The target was the opioid growth factor receptor (OGFr) conserved domain-containing protein from the Parcubacteria group.

Target sequence, possibly a single domain of the protein: MDDLKKPLIPFYLGLGPDNRGRMIDDILSWNSERLENVHDYIQWLFPLQDKSASNSSAPLLTKEEIDEFRNNPLLRAKILESFNKLMEFYGFVCRKEKDILVMARSNKFTEQSRNWLTKHNHNFLRITRILKCLMLLGLEEYARIFMTSLEKVYNDYQQIIGEETISYWRKAL

Starting minibinder sequence: MKTKREKLKARYRKEHRKLLKKYRKKAREESGGDIPYYSKELLKEFQKQAIQLNNDYLAALKQLDKEQ

Computed backbone of the complex, before any changes:
Amino acid sequence: MDDLKKPLIPFYLGLGPDNRGRMIDDILSWNSERLENVHDYIQWLFPLQDKSASNSSAPLLTKEEIDEFRNNPLLRAKILESFNKLMEFYGFVCRKEKDILVMARSNKFTEQSRNWLTKHNHNFLRITRILKCLMLLGLEEYARIFMTSLEKVYNDYQQIIGEETISYWRKAL
Amino acid sequence: MKTKREKLKARYRKEHRKLLKKYRKKAREESGGDIPYYSKELLKEFQKQAIQLNNDYLAALKQLDKEQ
């Protein structure tokens, strides 16, 4: 079995590029405009086991890779860095106080939400992916606190988000 | 005007970048090309050293917090 051709773990460790030649830390340094305008990075930051309809060349997690993400503190820390970057992009802040995870809308929520909180926005699918990935990779408490924040946003913006979207987010847990 | 905490973080980041460069070079040499491919042994070696570096950094932060 040839493990030399599995790029996801080296990418996540900062050792190798994604399929476009991009290093993870370069992607994580992008501003909000670039995070919104580039569409093919999200499957590398939040990989799943199932093929993406929008990016069929994205890497798929193997069972062995899932175990590595769940048990490796470097990979866990890097996934959380990716998560926090996307939370900032969506207008949230997440922190842990005395082992209690807290998430809230940041002071930039109104500004940042213009990127994603519009009818039929493609970020609704990215959010589903983030939730699924967190559950898959052993970061369930982060998925749950993010979902709690999404429920609060839904209460304020039901007409924009819609019942179908919130149903998909809930099912990702 | 960097604080002691900021200096520790900068030192850690610098050492981490050096470690990345070292293992990227090793991987290119072993694969014979420009794209680094990583054997299981090479990844394990990198991860062991990266974890030790991170643990040393966290220990230094903990010691600094005790001094305040």

All structures and effects on binding described here were computed, not measured.

The first candidate carried Pro36Ile in the binder's loop and Ala50Met in its second helix. Pro36 had grazed target Leu15, and Ala50 had rested against target Leu74. Predicted affinity fell, and the starting design remained the running best. The binder docked differently, with Met50 on target Leu15 and Ile36 lacking a stable partner. Either a more flexible loop or added bulk at position 50 could have caused the move.

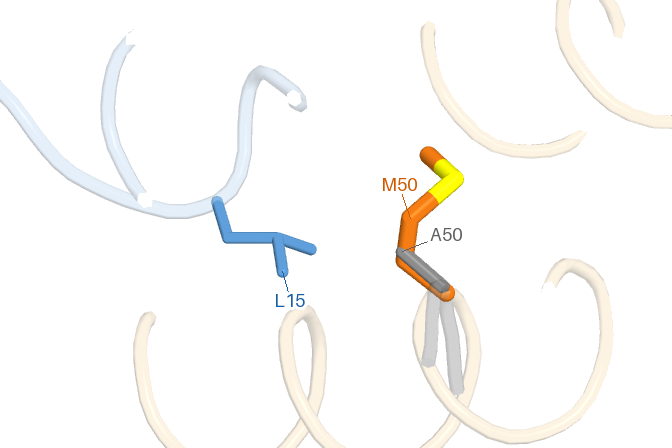
Ala50Met near target Leu15, with the old binder overlaid on the new pose, the old side chain in gray, the new one in orange and the target in blue. Throughout, dashed lines are the polar contacts of just the one model drawn; the text counts only contacts that most of the models share.

Gln47Asn shortened a second-helix side chain that had lain against target Leu13 and Leu74 and hydrogen-bonded to target Asn72. This candidate came out ahead in the prediction and became the running best. Asn47 kept the hydrogen bond but left the leucines, while binder Asn54 replaced Ala50 against target Leu74. The shorter amide may have let the helix settle more favorably.

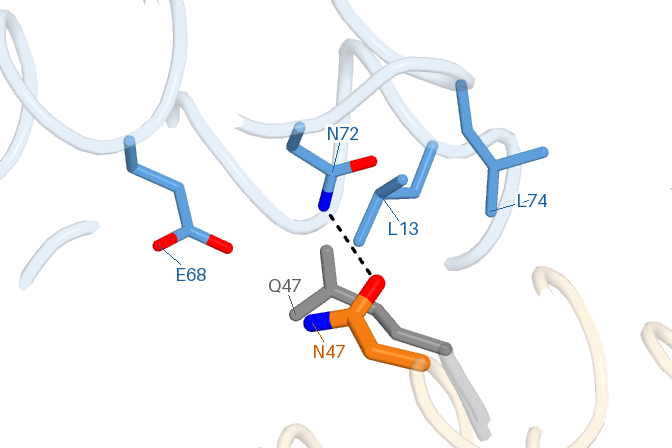
Gln47Asn among target Leu13, Glu68, Asn72 and Leu74.

The next candidate combined Tyr37Leu with the reversal Asn47Gln. Loop residue Tyr37 had by then been touching target Lys5, and Asn47 had bonded to target Asn72. Predicted affinity fell sharply, and no reliable binding geometry emerged. Glutamine had already proved less favorable at position 47, but the contribution of the lost aromatic ring could not be separated out.

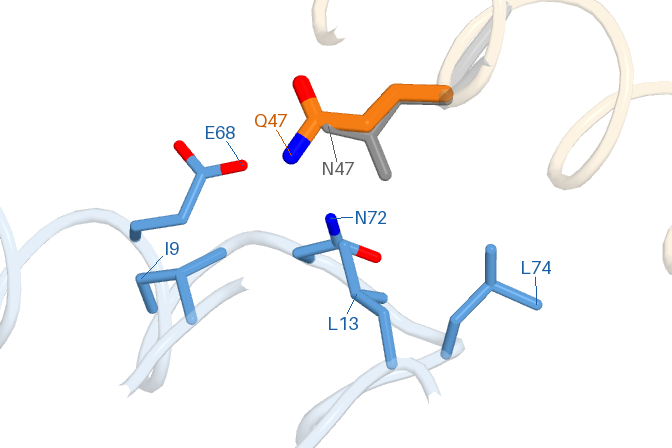
Asn47Gln, overlaid on the earlier pose, with target Ile9, Leu13, Glu68, Asn72 and Leu74.

Leu20Phe enlarged a first-helix residue that had nestled against target Gly14 and Leu15. The mutation was expected to reduce affinity greatly. The binder could no longer be placed with confidence, perhaps because a rigid ring, although hydrophobic, did not fit where leucine had met the target's loop.

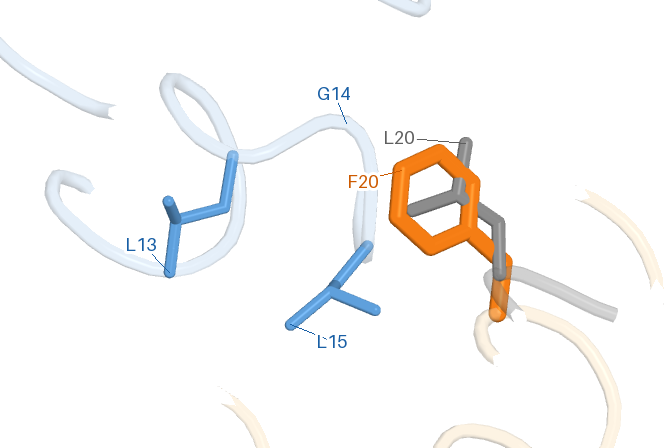
Leu20Phe beside target Leu13, Gly14 and Leu15.

Pro36Glu and Tyr38Phe were tried together in the binder's loop. Pro36 had only brushed target Leu15, whereas Tyr38 had covered target Pro10 and Leu15 and hydrogen-bonded to the latter's backbone. The pair came out far behind in the prediction. In a shifted pose, Glu36 met target Pro17, and Phe38 kept the packing without the hydrogen bond. Loss of either the proline's rigidity or the tyrosine's hydroxyl was a possible cause.

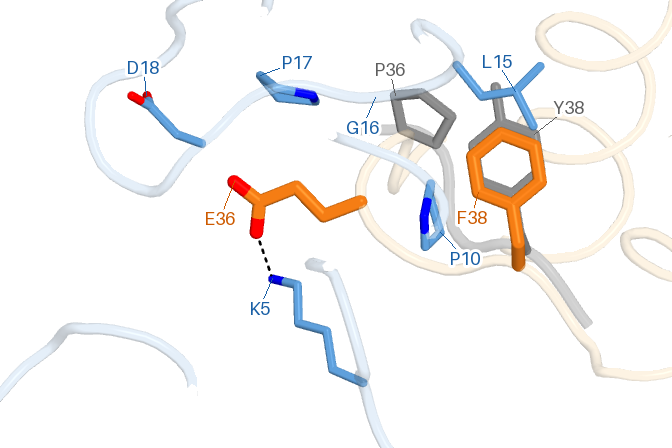
Pro36Glu and Tyr38Phe with target residues including Pro10, Leu15 and Pro17.

Tyr38Phe was then made alone, removing the hydroxyl from the ring that had lain on target Pro10 and Leu15. Predicted affinity was essentially unchanged, and the running best kept its tyrosine. The binder shifted and Phe38 had no persistent target contact, so the contacts did not explain the tolerance. The comparison suggested that the preceding loss had come from Pro36Glu, by itself or in combination with Phe38.

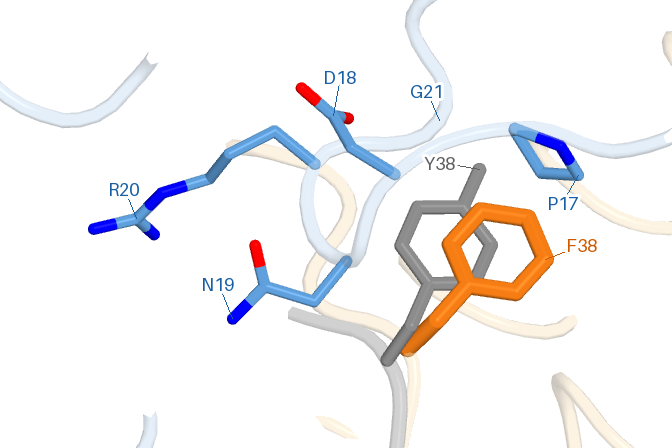
Tyr38Phe, with the old binder overlaid on the new pose, and the target stretch from Pro17 to Gly21.

Leu43Glu placed a carboxylate in the second helix, where leucine had leaned on target Pro10. It was predicted to diminish binding severely, and no well-defined complex formed in the model. A charged group is costly to strip of water, and the nonpolar proline ring probably offered nothing in return.

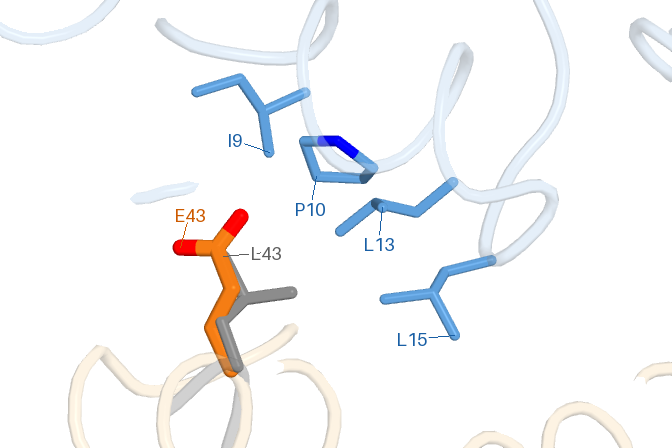
Leu43Glu with target Ile9, Pro10, Leu13 and Leu15.

Another candidate paired Leu43Tyr with Phe46Tyr, altering the second helix where Leu43 had met target Pro10 and Phe46 had covered target Leu13 and Leu15. Predicted affinity fell steeply. Yet Tyr43 reached target Leu4, Ile9, Leu13 and Glu68, and hydrogen-bonded to Glu68 and Asn72. Tyr46 kept the old ring's partners, and binder Tyr38 gained packing and a backbone hydrogen bond with target Leu4. These richer contacts did not account for the loss, though crowding or burial of either new hydroxyl might have contributed.

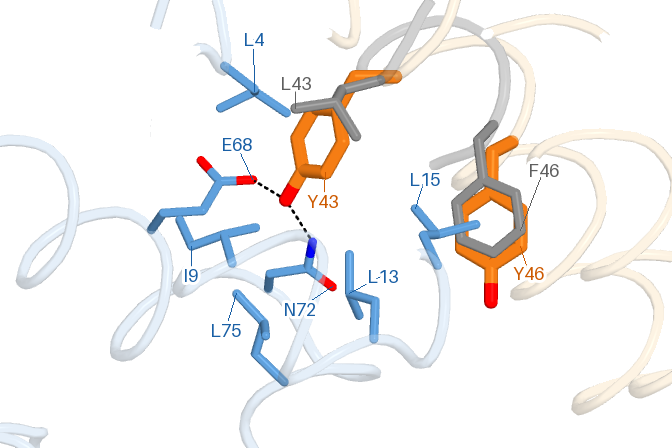
Leu43Tyr and Phe46Tyr with target residues including Leu4, Ile9, Leu13, Leu15, Glu68 and Asn72.

Asn47Trp exchanged the small amide bonded to target Asn72 for an indole. The prediction put this candidate far behind the running best. Trp47 lay against Asn72 without a hydrogen bond, suggesting that extra surface was a poor substitute for a compact polar partner.

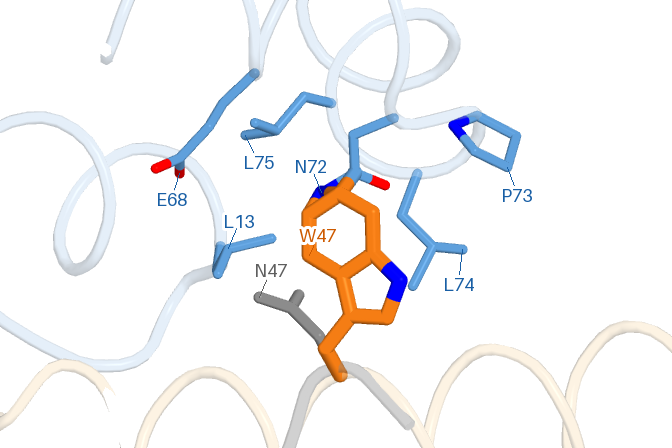
Asn47Trp with target Leu13, Glu68 and the stretch from Asn72 to Leu75.

Ile51Arg changed a second-helix residue that had spanned target Pro73 and Leu74. The mutation was expected to reduce affinity. Arg51 held on to Leu74 but lost Pro73, presumably because a flexible chain with a charged tip covered this nonpolar patch less well than branched isoleucine.

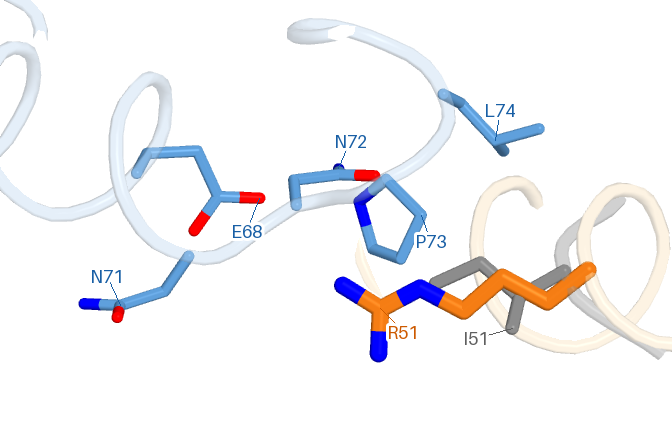
Ile51Arg near target Glu68, Asn71, Asn72, Pro73 and Leu74.

In the first helix, Tyr23Asp replaced a ring that had made only glancing contact with target Leu15. A large fall in predicted affinity followed, and the binder's placement became uncertain. So slight a contact hardly explained the result. The tyrosine may have supported the binder's own fold, and aspartate is also a poor helix former.

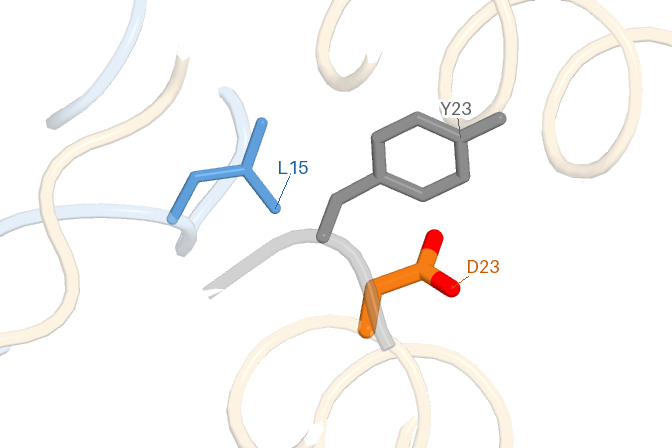
Tyr23Asp beside target Leu15.

Phe46Glu substituted an acid for the ring that had lain across target Leu13 and Leu15. It was predicted to diminish binding greatly, with no dependable docking arrangement. The likely cost was the loss of hydrophobic cover for the leucines, compounded by a charge they could not stabilize.

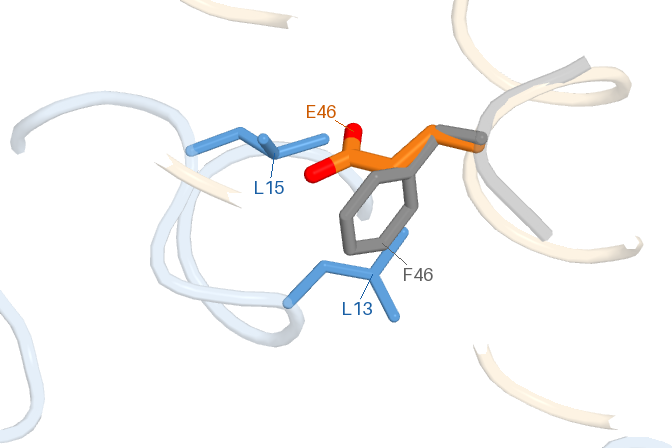
Phe46Glu, overlaid on the earlier pose, with target Leu13 and Leu15.

Asn47Thr offered target Asn72 a hydroxyl in place of the amide that had bonded to it. This candidate came out behind in the prediction. Thr47 merely skimmed target Leu13, Asn72 and Leu74, and binder Ala50 took back the Leu74 contact from Asn54. Small size alone seemed insufficient: of the residues tried here, only asparagine was both short and hydrogen-bonded.

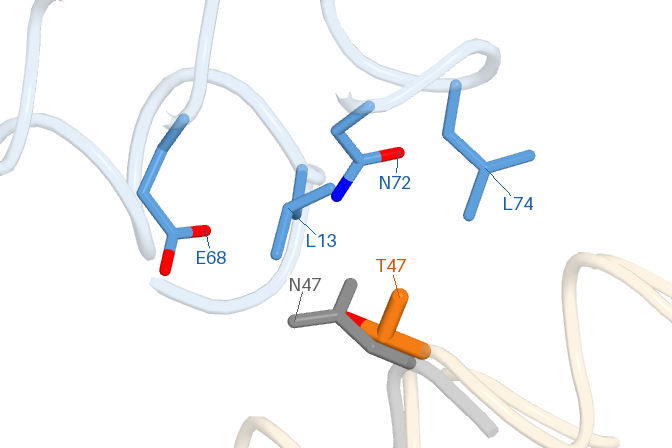
Asn47Thr among target Leu13, Glu68, Asn72 and Leu74.

Tyr37Arg and Asn54Tyr changed the loop residue that had touched target Lys5 and the second-helix residue that had touched target Leu74. Predicted affinity rose, and both mutations joined Asn47 in the running best. Arg37 lay against target Leu4, and Tyr54 covered target Pro73 as well as Leu74. Target Lys5 gained a backbone-to-backbone hydrogen bond with binder Tyr38 and packing from binder Lys40 and Leu43. Broader aromatic cover and a better-seated loop were both plausible reasons, but neither mutation was tested alone.

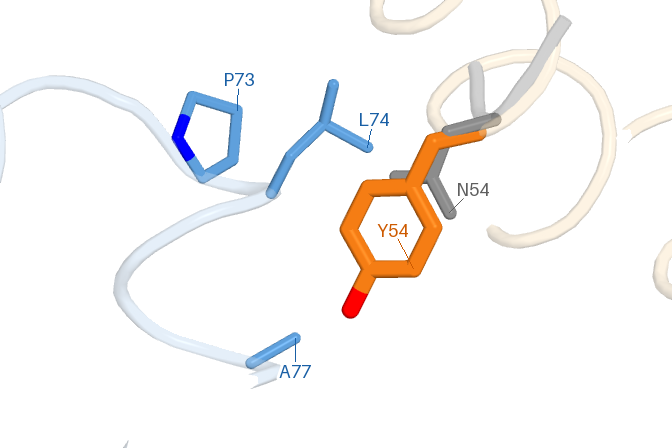
Asn54Tyr with target Pro73, Leu74 and Ala77.

Leu20Asp and Arg37Ala were introduced into this new running best, where Leu20 had contacted target Gly14 and Leu15, and Arg37 target Leu4. Together they were expected to reduce affinity drastically, and the model gave no trustworthy bound position. A charge beside target Leu15 was a likely liability, although trimming the arginine could also have mattered.

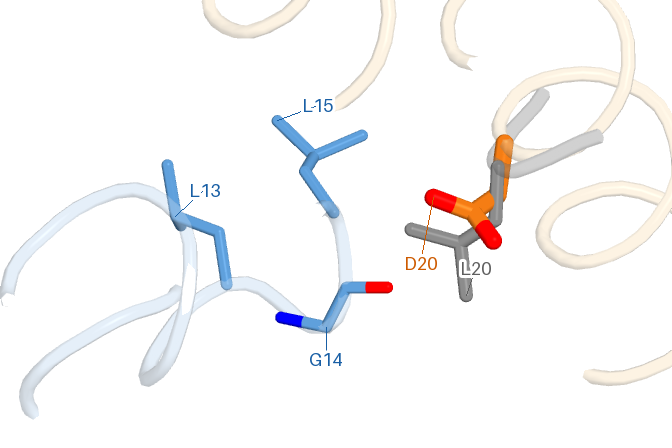
Leu20Asp, overlaid on the earlier pose, with target Leu13, Gly14 and Leu15.

The best design overall carried Tyr37Arg, Gln47Asn and Asn54Tyr. It came out far ahead of the starting design in the prediction, with a confidently modelled interface.

Final sequence: MKTKREKLKARYRKEHRKLLKKYRKKAREESGGDIPRYSKELLKEFNKQAIQLYNDYLAALKQLDKEQ

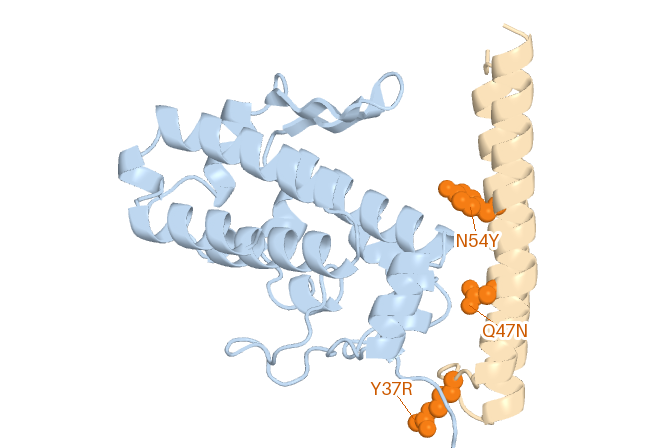
The final complex, with the target in pale blue, the binder in pale orange and the side chains that differ from the start as orange spheres.

The predictions favored close-fitting nonpolar cover for target Pro10, Leu13 and Leu15, supplied by binder Leu20, Leu43 and Phe46. Alongside them, binder Arg24 and Tyr38 hydrogen-bonded to the target's backbone, although the Tyr38 hydroxyl appeared dispensable. Target Asn72 was best served by a short amide at binder position 47, and target Pro73 and Leu74 by hydrophobic Ile51. An aromatic Tyr54 on that same patch and Arg37 in the loop were favored as a pair. Binder Tyr23 and probably Pro36 were worth keeping despite their marginal contacts.

The predictions disfavored acids at binder positions 23, 43 and 46, and probably 20, as well as arginine at 51. They also disfavored large rings at 20 and 47 and paired tyrosines at 43 and 46. Matching side-chain size and polarity to each patch appeared to matter more than adding contacts.